# Reading a nanobody interface, swap by swap

The target, a TfoX domain-containing protein from Bacteroidota: MMKMNELPNIGSELAKRLESAGFGTVESLKEAGSRQVFQALNAMDPSVCINTLYALEGAVRNIRWHSLSLEDKRDLNEFFKLVKSSTRVR

The starting binder, a nanobody: QVQLVESGGGLVQAGGSLRLSCAASGSSISNYVVGWYRQAPGKERELVAAILSNGRYTYYADSVKGRFTISRDNAKNTVYLQMNSLKPEDTAVYYCAALRLSETLDYWGQGTQVTVSS

Predicted structure:
């Protein structure tokens, strides 16, 4: 059984936040995917940044986030913008 | 400039279905990421579903997975939200928004009311 902190990109601080959001196992993180997990983290702490979303996607794929392609990063940035727009005043 | 108009809201009994439309005018939204948001009284607006600009990736909030489907019809310049198995908890004003990374301003519709009675 792989522990959360054995995933790439997931340090002890992010692992604690994931556990608090209900994603305390590697299985739960991978089942939910980076975008669902990021939305949950953002609901708890709106200051989370794009680098956290990259970290989560890399962890789900079992790769370092620097290995994400430009296309993948663009897609994640689009999702990030959607999430941040839900918390902005119109 | 893009103008968005939501339609398709209304009153429906629990278990029923509605299809929301987000019709765009002014410019094509084929290169935009489009999200559906909802806001219930006294609650913060939440992202419910999204379709990314490349058209093949979709996102759904956990509370609606398996019940809602977002789709895009570029020929009609319209994005849809098919809502099945509706629950009273889905009652909210639903908004669509179109955005892309090259722009700082997001485009929002006026909202359409969805009311699900038990």

The site is mostly helical. The target offers hydrophobic Phe79 and Leu82, acidic Glu71, Asp75 and Glu78, and basic Arg35, Arg74 and Lys81. The binder meets them with its framework and its three variable loops, CDR1 to CDR3. Numbering is sequential along each chain and follows no antibody scheme.

Every structure and outcome here is a model's prediction, not an experimental measurement. Each design makes swaps in the baseline, the best binder so far, and is compared with it.

## 1. Ser53Trp

How would binding shift if the binder took on Ser53Trp?

Prediction: It would likely weaken sharply. In CDR2, Ser53 hydrogen-bonds to target Arg74 and Glu78. With tryptophan, the complex cannot be modelled reliably, so the new contacts are unknown. The large ring plausibly does not fit this polar spot. Serine stays.

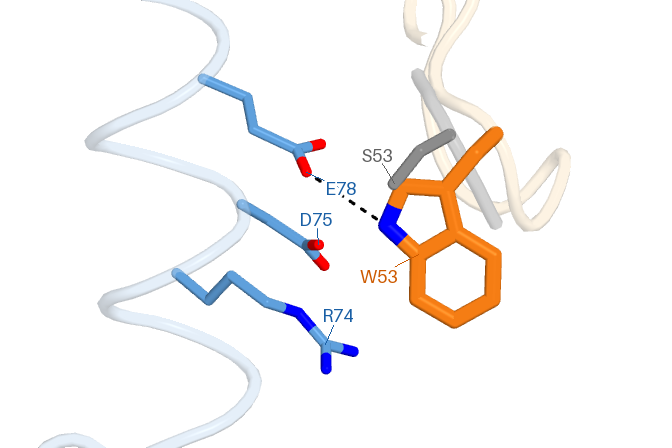
Ser53Trp beside target Arg74, Asp75 and Glu78, with the old side chain gray, the new one orange and target residues blue. These views use one predicted model apiece and draw its polar contacts as dashes; a bond that most other predictions lack is treated as absent in the text.

## 2. Val33Ala

Would the binder hold on more firmly with Val33Ala?

Prediction: Yes, more firmly. This CDR1 valine rests against target Glu78 and Leu82, while alanine reaches only Glu78. Binder Leu47 gains contact with target Val83, and binder Leu101 with target Lys81, although some polar links disappear. The smaller side chain may let its neighbours settle closer. This becomes the baseline.

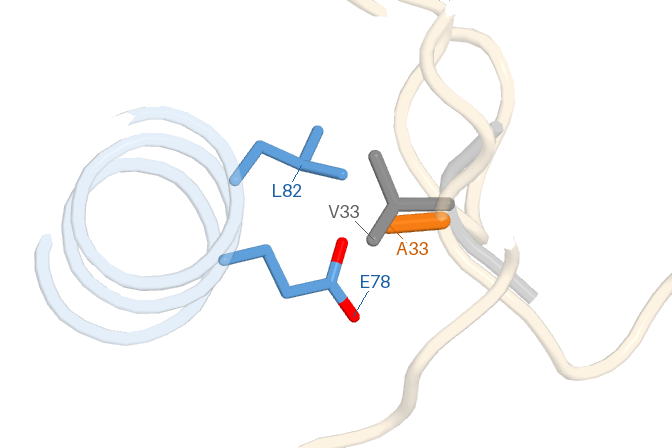
Val33Ala with target Glu78 and Leu82.

## 3. Leu101Ser

Does binding rise after Leu101Ser?

Prediction: No, it falls. Leu101 in CDR3 lies across target Arg74, Asn77, Glu78 and Lys81. Even charged residues have carbon stretches that a leucine can cover. Serine makes only a backbone hydrogen bond to target Lys81, so lost packing is the likely cost. Leucine stays.

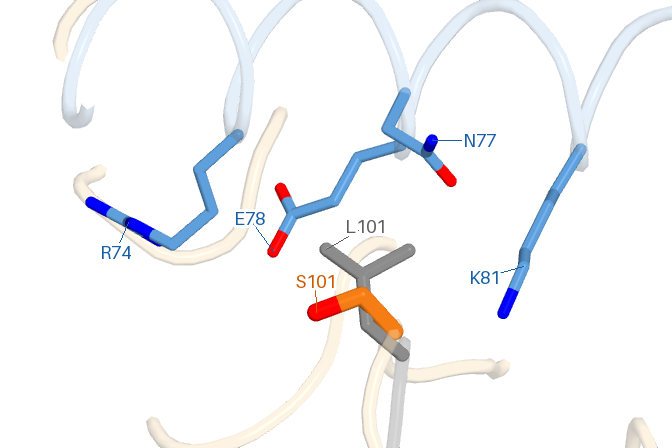
Leu101Ser with target Arg74, Asn77, Glu78 and Lys81.

## 4. Arg100Ser

What would Arg100Ser do to binding?

Prediction: Binding would probably not shift. This CDR3 position hydrogen-bonds to target Lys81 through its backbone, which serine does too. The arginine side chain seems to add little, and the baseline is unchanged.

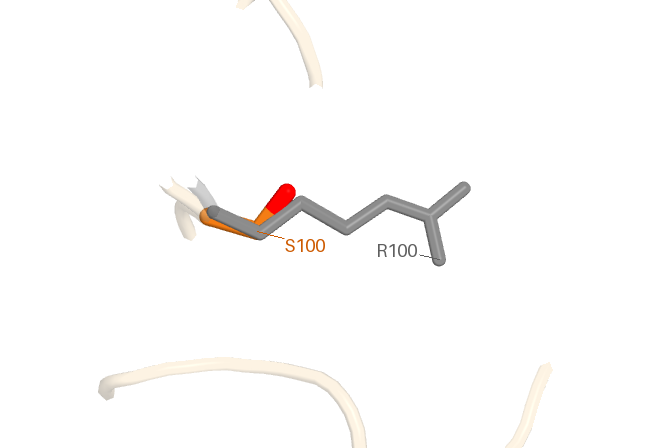
Arg100Ser, with no target residue near enough to draw.

## 5. Gly35Ser

Would Gly35Ser give the binder a firmer hold?

Prediction: No, a looser one. Either residue at this CDR1 position only grazes target Leu82. Elsewhere, new hydrogen bonds form, but binder Ala33 loses its packing against target Glu78, as does binder Leu47 against target Leu82. Adding a side chain may disturb the surrounding fit. Glycine stays.

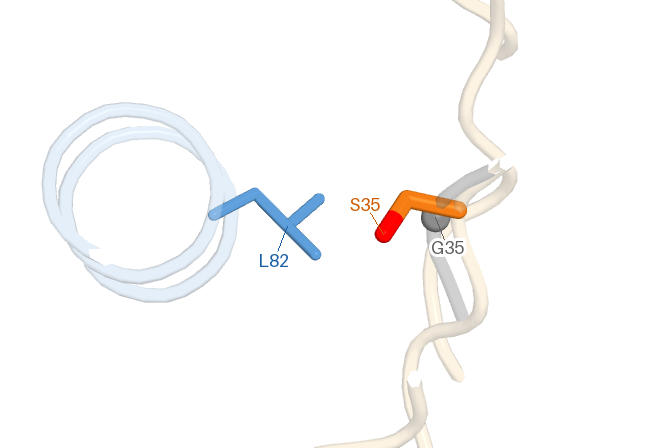
Gly35Ser with target Leu82.

## 6. Tyr59Lys

How would binding respond to Tyr59Lys?

Prediction: It would likely weaken greatly. Tyr59 in CDR2 sits against target Arg35 and Phe79. Lysine touches target Gln36 and Phe79 but leaves Arg35. A broad ring probably suits this surface better than a flexible, positive chain. The swap is dropped.

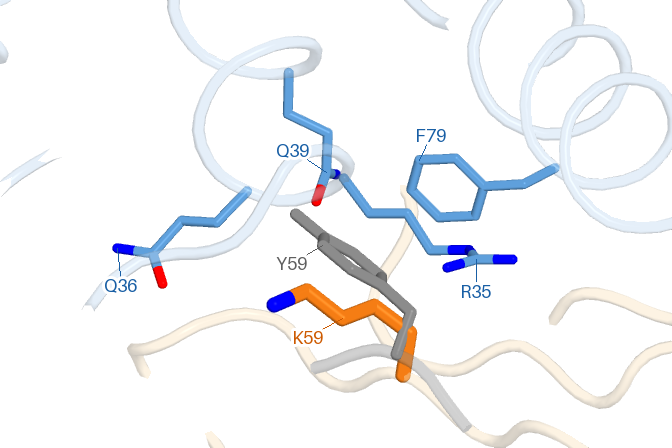
Tyr59Lys with target Arg35, Gln36, Gln39 and Phe79.

## 7. Leu99Trp + Leu101Gln

Does binding increase with Leu99Trp + Leu101Gln?

Prediction: No, it decreases. In CDR3, Leu99 covers target Lys81 and Leu82, whereas tryptophan covers Glu78 and Lys81. Binder Gln101 gives up leucine's packing and merely brushes target Arg74. Either swap could be responsible, and neither is kept.

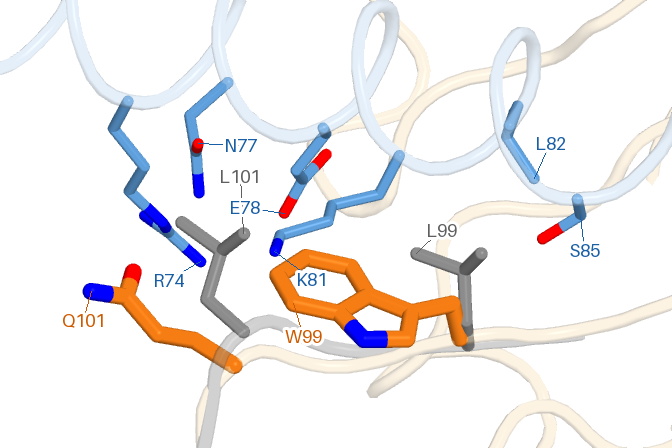
Leu99Trp + Leu101Gln with target Arg74, Glu78, Lys81, Leu82 and neighbours.

## 8. Leu101Tyr

Would the binder grip more tightly with Leu101Tyr?

Prediction: No, less tightly. Tyrosine still lies against target Arg74 and Asn77, and its backbone bonds to Lys81, but the packing against Glu78 and Lys81 is gone. Leucine's branched, nonpolar shape seems to matter more than bulk, and it stays.

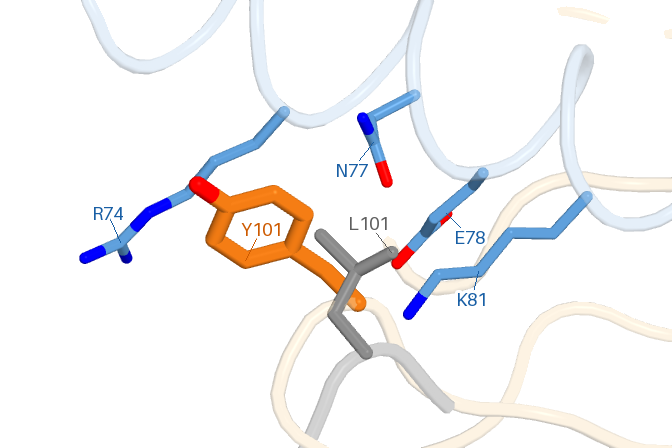
Leu101Tyr with target Arg74, Asn77, Glu78 and Lys81.

## 9. Val34Ile + Asn54Ser

Does binding rise after Val34Ile + Asn54Ser?

Prediction: No, it stays flat. In CDR1, isoleucine skims target Leu82 just as valine does. In CDR2, serine preserves asparagine's hydrogen bond to target Asp75. Both swaps are conservative, and neither is carried forward.

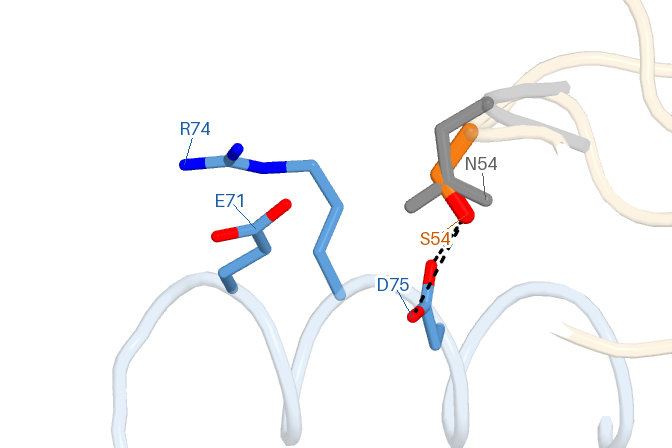
Asn54Ser with target Glu71, Arg74 and Asp75.

## 10. Asn54Ser

How would binding shift with Asn54Ser alone?

Prediction: It would probably stay about the same. The hydrogen bond to target Asp75 survives again, suggesting that either small polar residue serves. Binder Asp106 loses its salt bridge to target Arg88 at no evident cost. The baseline stands.

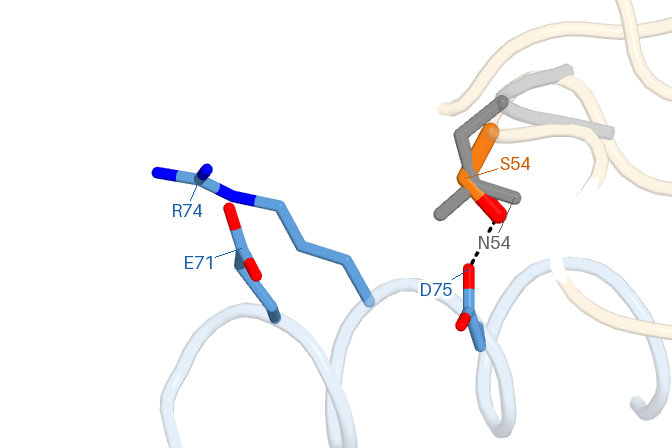
Asn54Ser beside target Glu71, Arg74 and Asp75.

## 11. Arg56Phe + Tyr57Phe

Would the binder hold more firmly with Arg56Phe + Tyr57Phe?

Prediction: No, about as firmly as before. Arg56 in CDR2 forms salt bridges with target Glu71, Asp72 and Asp75, while phenylalanine finds no lasting partner. Binder position 57 keeps target Arg35 but loses Asp75. The bridges may be worth little because water competes for the charges, though the paired swaps could mask each other. Neither is kept.

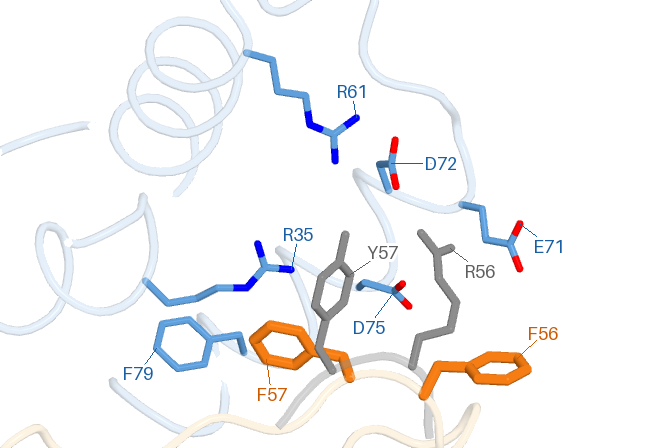
Arg56Phe + Tyr57Phe with target Arg35, Glu71, Asp72, Asp75 and neighbours.

## 12. Leu52Ser + Leu99Val

Does binding go up after Leu52Ser + Leu99Val?

Prediction: Yes, it goes up. In CDR2, Leu52 presses on target Asp75, whereas serine hardly reaches Asp75 or Glu78. In CDR3, valine retains the packing against target Lys81 and Leu82. New hydrogen bonds join binder Asn54, Tyr57 and Asp62 to target Glu71, Asp72 and Gln36, respectively. Less bulk may allow a closer fit, but neither swap can be credited alone. Both enter the baseline.

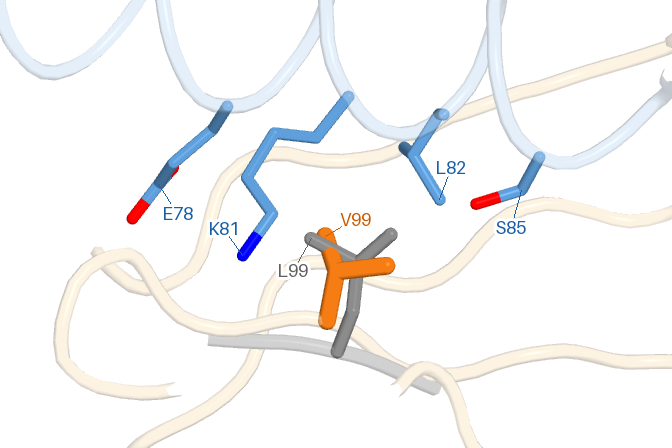
Leu99Val with target Glu78, Lys81, Leu82 and Ser85.

## 13. Glu103Asp

What would happen to binding with Glu103Asp?

Prediction: It would probably not change. This CDR3 residue bonds to target Lys81 through its backbone, and shortening the acidic side chain leaves that bond intact. The baseline keeps glutamate.

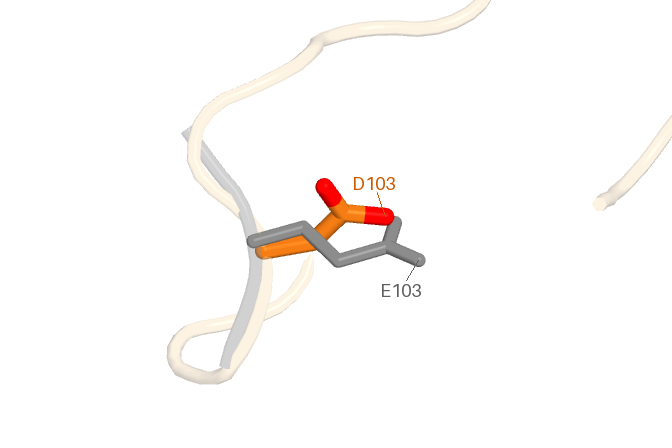
Glu103Asp, with no target residue close enough to show.

## 14. Tyr57Arg

Would Tyr57Arg make the hold firmer?

Prediction: Yes, firmer. Arginine keeps tyrosine's packing against target Arg35 and Asp75, and replaces the hydrogen bond to Asp72 with a salt bridge. It also brings positive charge close to target Arg35 and Arg61, so the contacts do not clearly explain the gain. This is the new baseline.

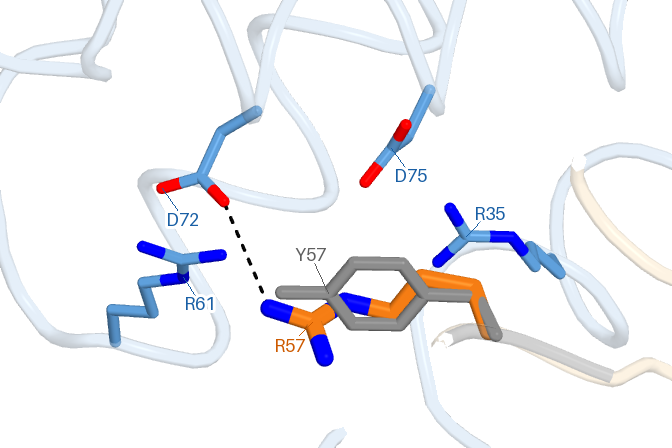
Tyr57Arg with target Arg35, Arg61, Asp72 and Asp75.

## 15. Tyr59Thr + Val99Asp

Does binding rise after Tyr59Thr + Val99Asp?

Prediction: No, it falls steeply. Binder Tyr59 now spans target Arg35, Gln36, Gln39 and Phe79, and threonine loses the glutamines. Binder Asp99 keeps valine's contacts and bonds to the backbone of target Leu82, but puts a charge beside that hydrophobic residue. Binder Asn54 and Arg57 also lose polar links to the target's acidic patch. Either swap may contribute, and both are dropped.

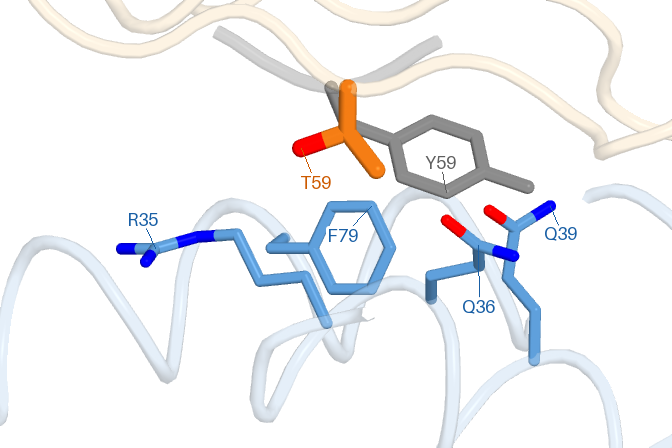
Tyr59Thr with target Arg35, Gln36, Gln39 and Phe79.

## 16. Tyr59Asp + Asp106Trp

How would binding shift with Tyr59Asp + Asp106Trp?

Prediction: It would likely weaken. Binder Asp59 gains a salt bridge to target Arg35 but loses Gln36 and Gln39. In CDR3, Trp106 gives up aspartate's hydrogen bond to target Ser85, lies along target Lys84, Ser85 and Arg88, and bonds to the backbone of Lys81. Losing the tyrosine ring is a plausible cause, though this design does not isolate it. The baseline stands.

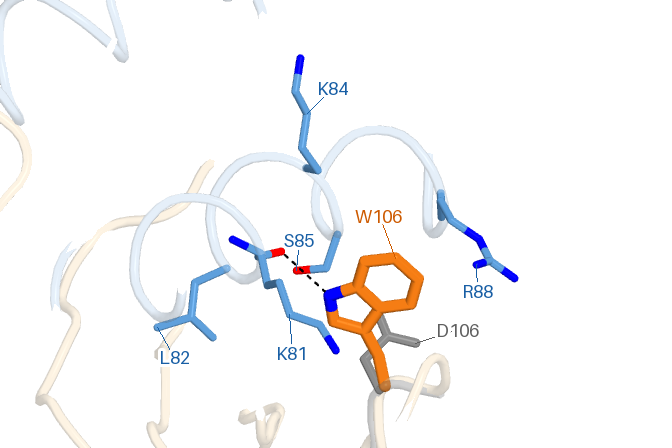
Asp106Trp with target Lys81, Leu82, Lys84, Ser85 and Arg88.

## 17. Arg57Leu

Would the binder hold on more firmly with Arg57Leu?

Prediction: No, about equally firmly. Leucine loses the salt bridge to target Asp72, avoids the nearby like charges, and rests on target Arg35, Asp75 and Leu76. Binder Arg56 picks up bridges to target Asp72 and Asp75, perhaps compensating. A charge at binder position 57 thus seems optional, but the baseline keeps arginine.

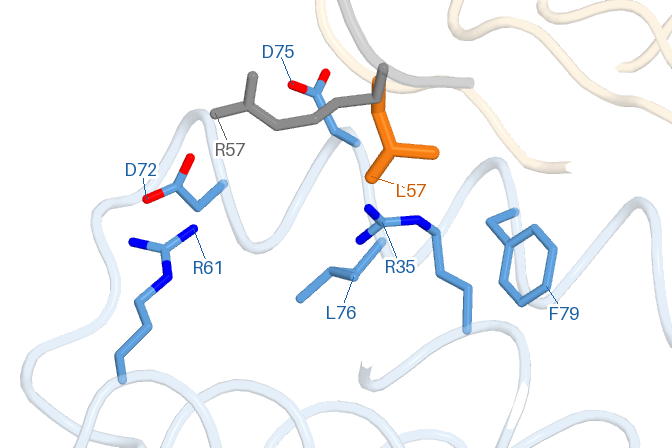
Arg57Leu with target Arg35, Arg61, Asp72, Asp75, Leu76 and Phe79.

## 18. Arg100Gly

Does binding increase after Arg100Gly?

Prediction: No, it stays level. Even without a side chain, this position keeps its backbone bond to target Lys81. Binder Leu101 slips off that lysine with no apparent penalty. The swap is not carried forward.

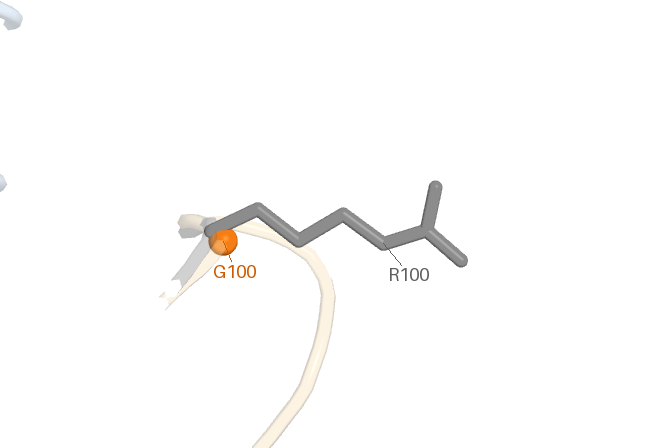
Arg100Gly, with no target residue near enough to draw.

## What this target asks of a binder

The best design overall: QVQLVESGGGLVQAGGSLRLSCAASGSSISNYAVGWYRQAPGKERELVAAISSNGRRTYYADSVKGRFTISRDNAKNTVYLQMNSLKPEDTAVYYCAAVRLSETLDYWGQGTQVTVSS

It carries Val33Ala + Leu52Ser + Tyr57Arg + Leu99Val and is predicted to bind far better than the starting nanobody, with a confidently modelled interface.

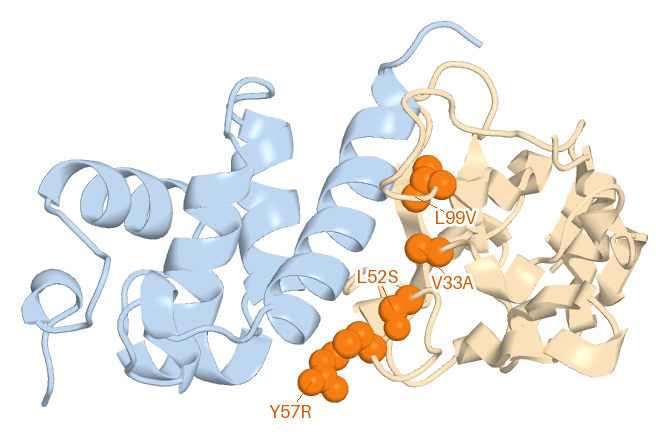
The whole final complex, with the target pale blue, the binder pale orange and side chains that differ from the start as orange spheres.

The predictions favor well-fitted packing: binder Tyr59 over target Arg35 and Phe79, binder Leu101 along the target helix from Arg74 to Lys81, and a compact hydrophobic residue at binder position 99 against target Lys81 and Leu82. The binder's framework adds Tyr37, Leu47 and Trp108 to this surface, though no swap tests them.

Elsewhere on the binder, they favor small residues: Ala33, Gly35, a Ser53 that bonds to target Glu78, and Ser52 in combination with Val99. At position 57, arginine does better than tyrosine, and leucine does about as well as arginine. Position 54 accepts asparagine or serine, while positions 100 and 103 make backbone contacts and tolerate the swaps tried.

The predictions argue against tryptophan at binder position 53 and against replacing Tyr59 or Leu101. Bulk or charge at position 99 is also suspect, though seen only in paired swaps. A new salt bridge is no guarantee of stronger predicted binding here, especially when packing is lost along the way.